# A minibinder against a cotton glycogen-binding domain protein

The surface covered by this binder was built mostly from β-strands, with exposed nonpolar side chains bordered by charged ones. It belonged to an AMP-activated protein kinase glycogen-binding domain-containing protein from Gossypium (cotton). All structures and binding outcomes were computational predictions, and none was measured experimentally.

Target sequence: MMQIRNHPLVQKSTHYKDFHQEQKRAVMITWCFGGKRVAITGSWENWKTIEPLHSLGKDFIIIKMLPFGVYHYQFIVDELRRYAPNLPCEFDESGNAYNILDLHVFLNFVFHLDCRFIKQR

Starting binder, 69 residues: MKKLRRLIMFVKIKKKGKTIARSVGNKTNVPEEDVDKTKDRISDIAIETIRKEYANEKDLDINIRFEVQ

The predicted pose of the binder on its target:
């Protein structure tokens, strides 16, 4: 059953890389602490990209396809770097807080990233 | 005061009959009156994401389902 419109995928890429190694997961990442414009940046592309989140009512959401692995990320909310305090996080060597996304190889599930346990900061 | 629902999203992507990705996601605090449009919005975002990710692949079968709690 075709549930979406297929798009021709063929580009001029000839890189024979690893469809076998790239079991990816769809990850839903949410921001529920307000703001007008919310974006995300993370280690999945070596901090090189800033991607806007989509508005979803009062919240913001992005869905990413990521290989198994451990990623660090930050939100950018109205041009200020933030982290979601209700999600796993740690500090880097300079004291900056980052959220952590841990996608283990043996799991076929996205660990939900939602705002259910909001903490005051 | 609104009644709030939890949406559980199930995603399965197949190529040539083989599952190449699956996931389960949650969105909480969805107002009751927004459930249908929230499902549609999340589905559109997911499909766009998957199409971009697998732009080099043809004939993907993408299945997205929701349960409401």
């Amino acid at each position: 059953m075709m549930q979406i419109r297929n798009h021709p995928l063929v580009q001029k890429s000839t890189h024979y890389k690893d469809f076998h190694q790239e079991q990816k997961r769809a990850v839903m990442i949410t921001w529920c602490f307000g703001g007008k414009r919310v974006a995300i940046t993370g280690s999945w592309e070596n901090w090189k990209t800033i991607e806007p989140l989509h508005s979803l009512g009062k919240d913001f959401i992005i869905i990413k396809m990521l290989p198994f692995g451990v990623y660090h990320y930050q939100f950018i909310v109205d041009e200020l770097r933030r982290y979601a305090p209700n999600l796993p996080c740690e500090f880097d060597e300079s004291g900056n807080a980052y959220n952590i996304l841990d996608l283990h190889v043996f799991l076929n599930f996205v660990f939900h990233l939602d705002c259910r346990f909001i903490k005051q900061r | 005061m609104k009644k709030l629902r939890r949406l559980i999203m199930f995603v399965k992507i197949k190529k040539k009959g083989k599952t190449i990705a699956r996931s389960v996601g949650n969105k909480t605090n969805v107002p009751e009156e927004d459930v249908d449009k929230t499902k549609d919005r999340i589905s559109d975002i997911a499909i766009e994401t998957i199409r971009k990710e697998y732009a080099n692949e043809k004939d993907l079968d993408i299945n997205i389902r929701f349960e409401v709690q």

The binder's helix lay across target Met28, His54, Leu56, Ile61, Ile63 and Met65. Each mutant was made from the current lead, initially this starting design, and all mutations refer to binder positions.

## The helix face and its flanks

Arg22Trp/Ile62Leu changed an arginine that grazed target Arg25 and Asn108, and an isoleucine with no steady target contact. If these mutations were made, binding would probably be about the same, so the lead stood. The pose shifted and binder Trp22 rested against target Arg25, while binder Thr28 left target Asp114, perhaps an even trade.

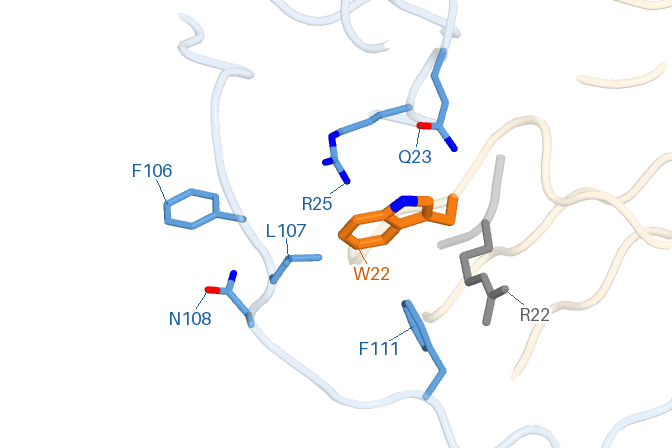
Arg22Trp near target Arg25 and Asn108, with the old side chain gray, the new one orange and target residues blue. The close-ups each come from a single predicted structure, whose polar contacts are dashed; the discussion ignores those that don't recur across predictions.

Arg41Met/Thr49Ala replaced helix residues that hydrogen-bonded to the backbone of target Ser55 and Ile63, respectively. Checked in silico, it looked like a wash and was not kept. Both bonds vanished, but the new side chains still touched target Leu56 and Ile63. In the shifted pose, a hydrogen bond from binder Glu48 to target His54 may have compensated.

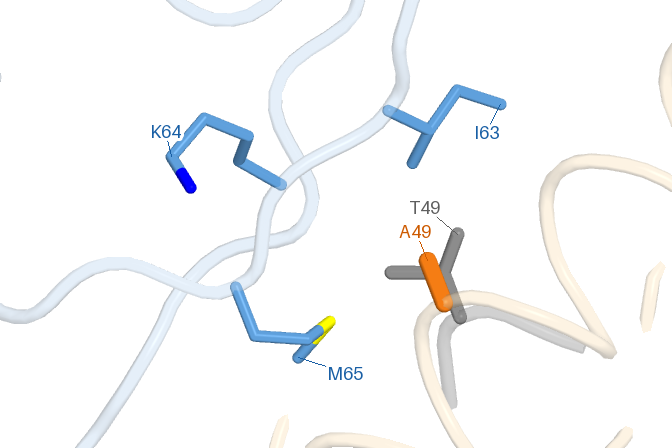
Thr49Ala beside target Ile63, Lys64 and Met65.

Glu53Leu/Ile62His altered the noncontacting isoleucine and a helix glutamate that formed a salt bridge with target Lys24 and touched target Met65. Here the pair sharply lowered predicted binding. No reliable pose emerged. Leucine cannot pair with lysine's charge, although histidine might also have disturbed the binder's fold.

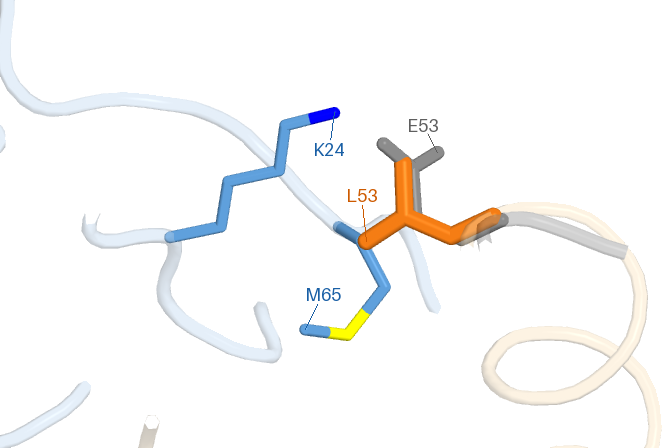
Glu53Leu, laid onto the earlier pose, near target Lys24 and Met65.

Ile45Gln/Lys58His changed a helix isoleucine nestled against target His54, Ile61 and Ile63, plus a loop lysine without a steady partner. With these mutations, binding would probably be severely compromised. The binder could not be placed with confidence, plausibly because burying a polar amide against two isoleucines costs hydrogen bonds to water.

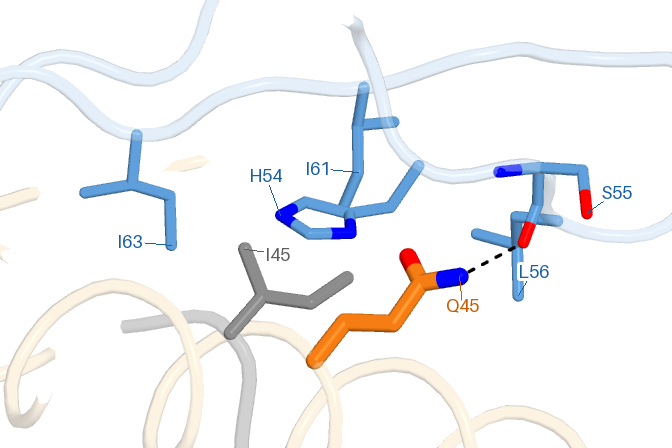
Ile45Gln among target His54, Leu56, Ile61 and Ile63.

Lys27Glu/Glu53Val changed a third-strand lysine that touched target Leu56 and paired with target Asp59, along with the glutamate paired with target Lys24. In silico, this looked like a major downgrade. No dependable pose was found. Neither replacement could keep its salt bridge, but their separate costs remained unknown.

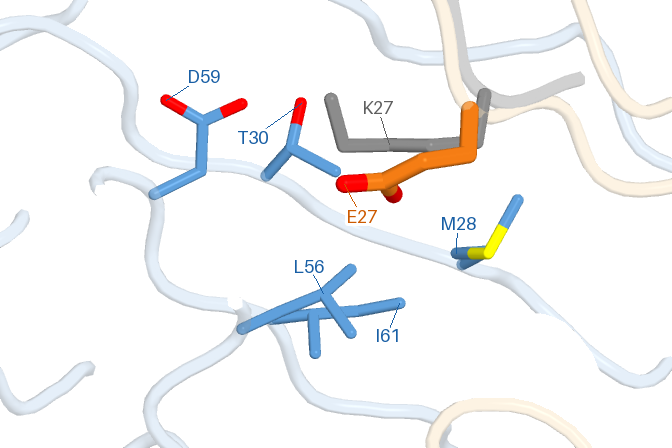
Lys27Glu, laid onto the earlier pose, near target Leu56 and Asp59.

Ile45Lys/Glu57Arg replaced the isoleucine facing target His54, Ile61 and Ile63, and a loop glutamate with no lasting contact. Here predicted binding fell steeply. Placement was again uncertain, and the two mutants at binder position 45 suggested that this patch disfavored polar and charged groups.

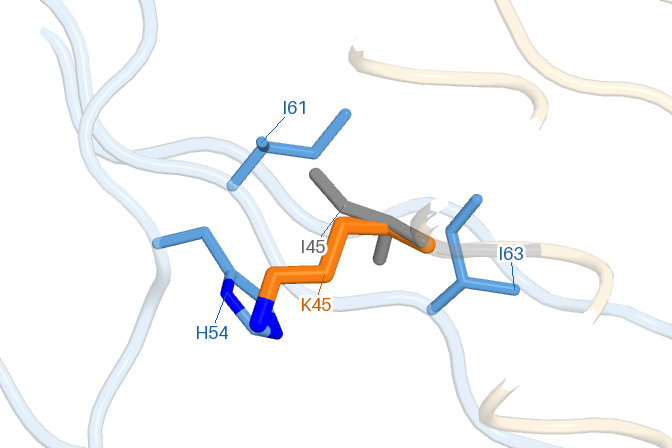
Ile45Lys, laid onto the earlier pose, against target His54, Ile61 and Ile63.

## The loop after the second strand, the fourth strand and the helix

Val24Pro/Asn63Tyr changed a loop valine that touched target Phe109 and a fourth-strand asparagine with no steady contact. If these mutations were made, binding would probably be improved, and this mutant became the current lead. In a shifted pose, binder Pro24 met target Val27, binder Tyr63 met target Phe117 and Lys119, and binder Ile20 paired its backbone with target Lys24. Binder Lys27 left target Leu56 and Asp59. Proline may have stiffened the loop while tyrosine added packing, but neither was tested alone.

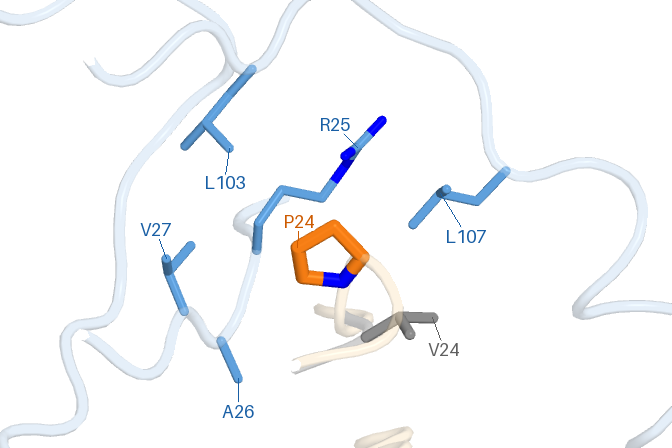
Val24Pro near target Arg25, Ala26 and Val27, with the old binder laid onto the new pose.

Ile45Met/Glu53Asp changed the residue on target His54, Ile61 and Ile63 and the one bridging to target Lys24. Checked computationally, it looked like a downgrade. Both replacements kept those partners, although binder Met9 lost target Ile63 and binder Ile20 lost its backbone bond. Flexible methionine or shorter aspartate may have fitted less well despite the similar chemistry.

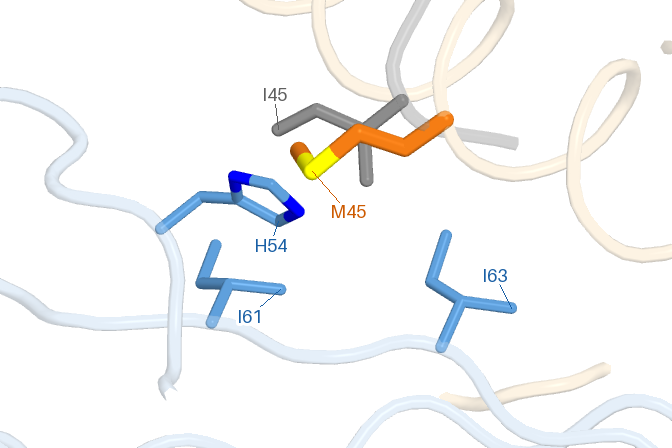
Ile45Met against target His54, Ile61 and Ile63.

Ile42Val/Ile64Met altered a helix residue lying on target Met28 and Leu56, and a strand residue that touched target Gln120 and paired with the backbone of target Ile118. Here predicted binding held steady, and the lead was retained. Binder Val42 reached only target Leu56, while binder Met64 preserved the old contacts. A slightly smaller side chain at position 42 seemed tolerable.

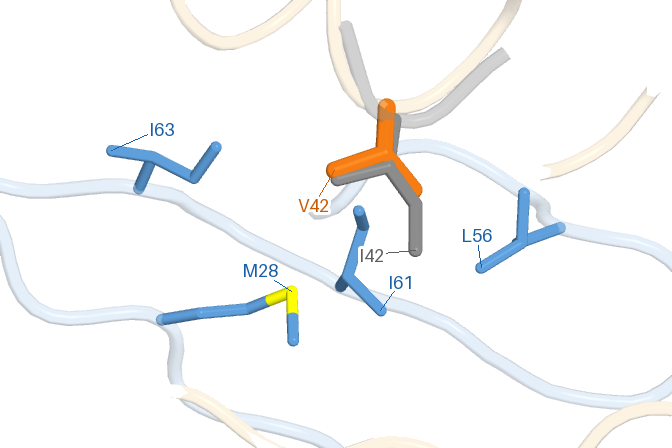
Ile42Val near target Met28 and Leu56.

Gly25Trp/Tyr54Val changed two loop residues, a glycine without steady contact and a tyrosine that brushed target Lys24 and Met65. Were both made, binding would probably be badly compromised. Binder Trp25 reached target Val27 and Met28, but binder Val54 found no partner and binder Arg22 lost its backbone bond to target Lys24. The bulky ring may have gained contacts at its neighbors' expense.

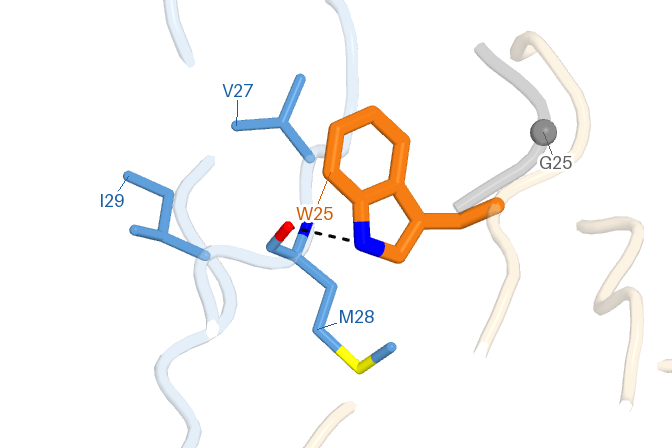
Gly25Trp beside target Val27, Met28 and Ile29.

Ile62Asn/Ile64His replaced fourth-strand residues whose backbones paired with target Gln120 and Ile118. In silico, this looked like a severe downgrade. The pose shifted and both positions lost contact. Backbone bonds need no particular side chain, so the isoleucines may have served by holding the strand in shape.

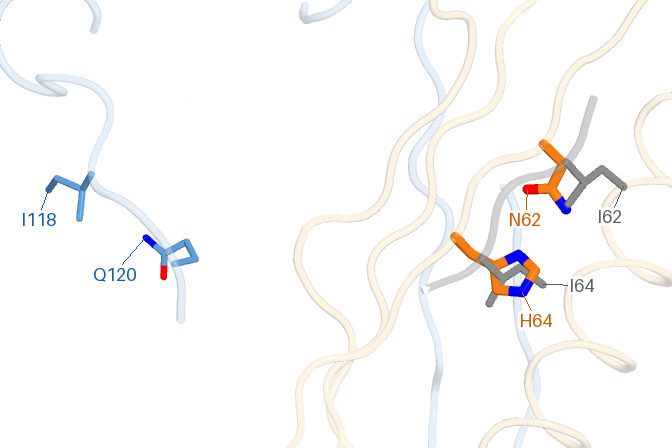
Ile62Asn/Ile64His near target Ile118 and Gln120.

Ser23Gln/Ile42Asn changed a loop serine against target Ala26 and the isoleucine on target Met28 and Leu56. Here the mutations greatly lowered predicted binding. With no trustworthy pose, crowding by glutamine and a poor match between asparagine and the nonpolar patch both remained possible causes.

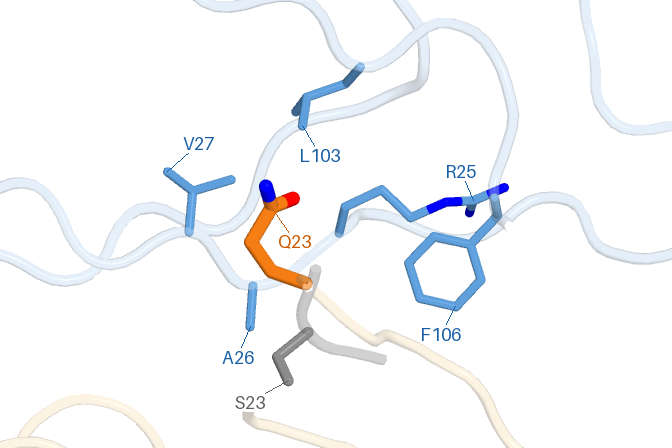
Ser23Gln near target Arg25, Ala26 and Val27.

Glu48Pro/Tyr54Arg changed a helix glutamate that skimmed target His54 and the tyrosine near target Lys24 and Met65. If these were made, binding would probably suffer greatly. Binder Pro48 had no steady contact, binder Arg54 made only glancing ones, and backbone bonds to target Lys24 disappeared. Proline lacks the amide hydrogen that a helix uses and may have distorted this one.

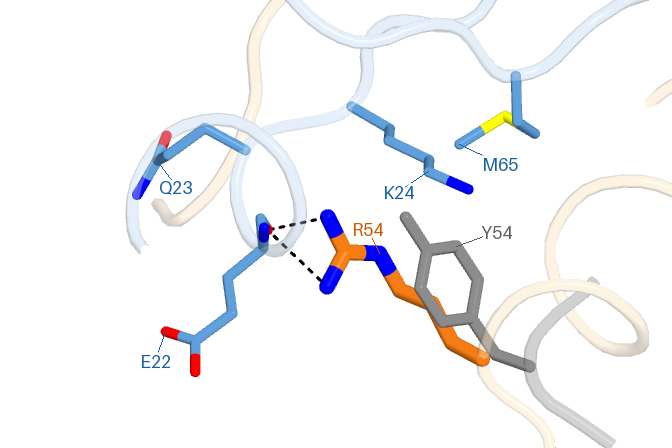
Tyr54Arg near target Glu22, Lys24 and Met65.

Gly25Pro/Asp61Glu changed the noncontacting loop glycine and a fourth-strand aspartate salt-bridged to target Lys119. Checked in silico, it looked like an upgrade and became the current lead. Binder Pro25 only grazed target Leu107, and binder Glu61 had no steady partner, so contacts did not explain the gain. Consecutive prolines may have held the loop in a useful shape.

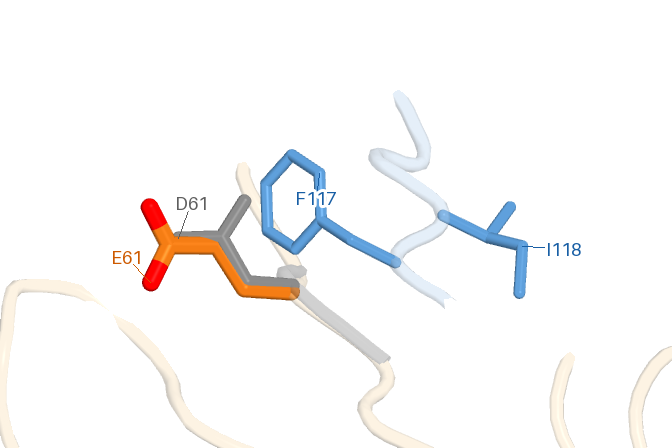
Asp61Glu near target Phe117 and Ile118, with the old binder laid onto the new pose.

## Side chains across the sheet and helix

Lys12Glu/Tyr63Asn changed a first-strand lysine without steady contact and removed the ring lying on target Phe117. Here the pair lowered predicted binding. The pose shifted, and neither new residue held the target. Lost aromatic packing was one possible cause, and asparagine's weak preference for strands another.

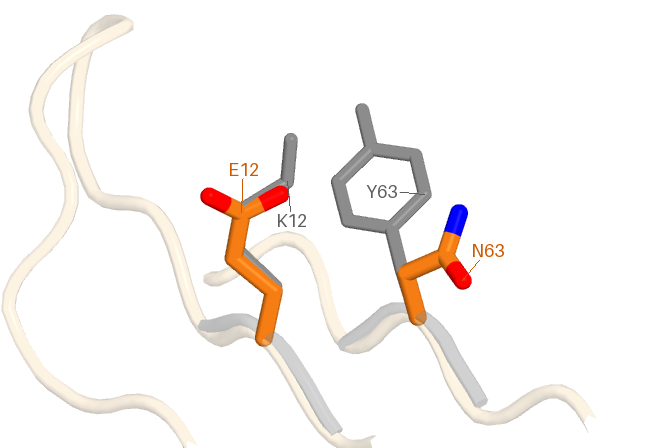
Lys12Glu/Tyr63Asn, with the old binder laid onto the new pose and no target residue close enough to draw.

Lys12Glu/Thr28Ile paired the same charge reversal with replacement of a third-strand threonine on target Met28. If these were made, binding would probably be little changed, so neither was kept. Binder Glu12 touched target Phe111, and binder Ile28 touched target Met28 and Thr30. This pointed toward Tyr63Asn as the previous mutant's liability.

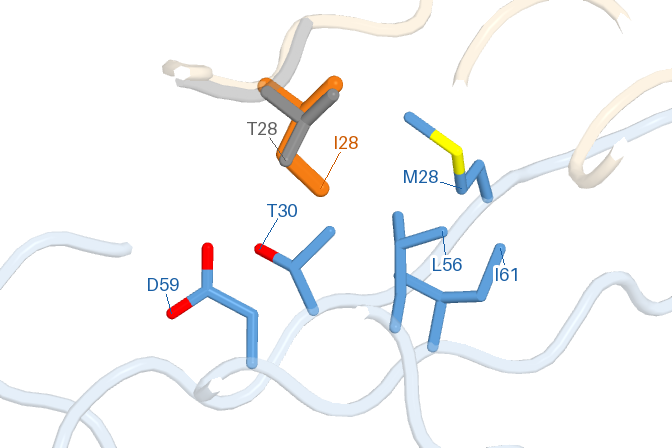
Thr28Ile near target Met28 and Thr30.

Lys12Met/Tyr63Ala again changed the noncontacting lysine and the tyrosine on target Phe117. Computationally, it looked like a wash, and the lead stood. Binder Met12 brushed target Phe109 and Phe111, binder Ala63 brushed target Cys115, and binder Met9 gained target Met28. The ring thus seemed dispensable here, so its loss alone was unlikely to explain the asparagine result.

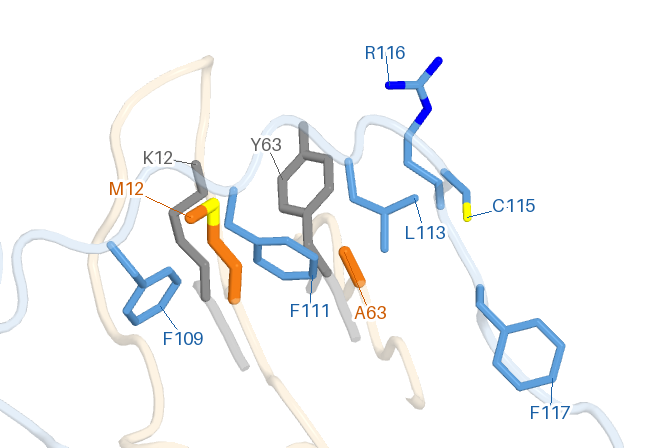
Lys12Met/Tyr63Ala near target Phe109, Phe111, Cys115 and Phe117.

Ile42Thr/Arg51His changed the isoleucine on target Met28 and Leu56 and a helix arginine without a steady partner. Here predicted binding stayed level, leaving the lead unchanged. Binder Thr42 kept target Leu56, and binder His51 hydrogen-bonded to target Gln120. Threonine shares the β-branched shape of valine and isoleucine, which might explain why this mutant fared better than the one carrying Ile42Asn.

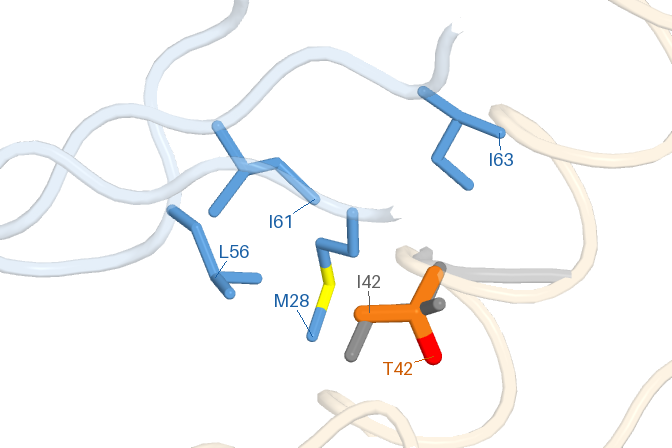
Ile42Thr near target Met28, Leu56 and Ile61.

Arg22Thr/Phe66Arg changed a noncontacting phenylalanine and an arginine that formed a salt bridge with target Glu22 and backbone bonds with target Lys24 and Ala26. With these mutations, binding would probably be much the same, and they were not kept. Binder Thr22 retained the backbone bonds and hydrogen-bonded to target Arg25. Binder Arg66 approached the like charge of target Arg116, which gained a salt bridge with binder Asp44. Backbone pairing seemed to matter more than side-chain identity at position 22.

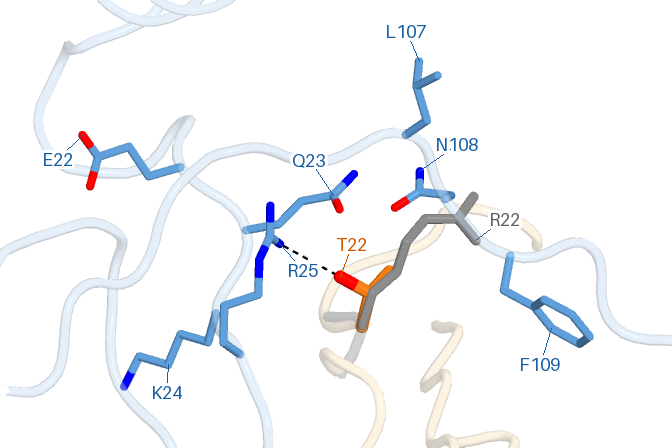
Arg22Thr near target Glu22, Lys24 and Arg25.

## The interface as a whole

The best design carried Val24Pro/Gly25Pro/Asp61Glu/Asn63Tyr. It was predicted to bind far better than the start, with a confidently modeled interface.

Final binder: MKKLRRLIMFVKIKKKGKTIARSPPNKTNVPEEDVDKTKDRISDIAIETIRKEYANEKDLEIYIRFEVQ

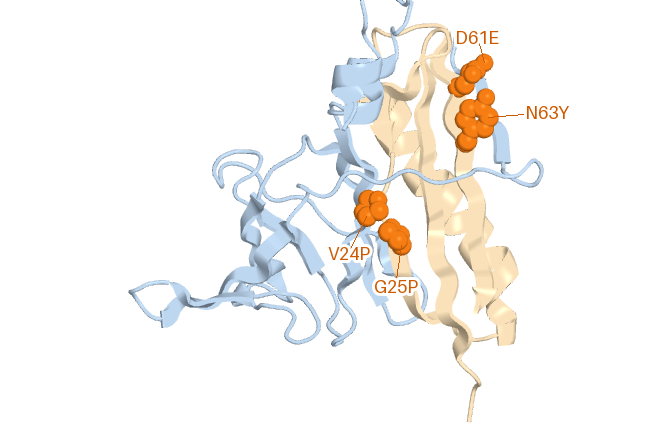
The final complex, with the target pale blue, the binder pale orange and side chains that differ from the start as orange spheres.

The predictions favored a binder helix with isoleucine at 45 against target His54, Ile61 and Ile63, a β-branched residue at 42 against target Leu56, and glutamate at 53 opposite target Lys24. They also favored backbone pairing from binder position 22 to target Lys24 and Ala26, followed by a small serine and two prolines. Tyrosine at binder position 63 covered target Phe117, although alanine was tolerated.

Because mutations came in pairs, these individual preferences remained inferences. On that basis, the predictions argued against polar or charged residues at binder position 45, nonpolar ones at 53, asparagine at 42 or 63, bulk at 23 or 25, proline within the helix, and polar replacements for the isoleucines at 62 and 64.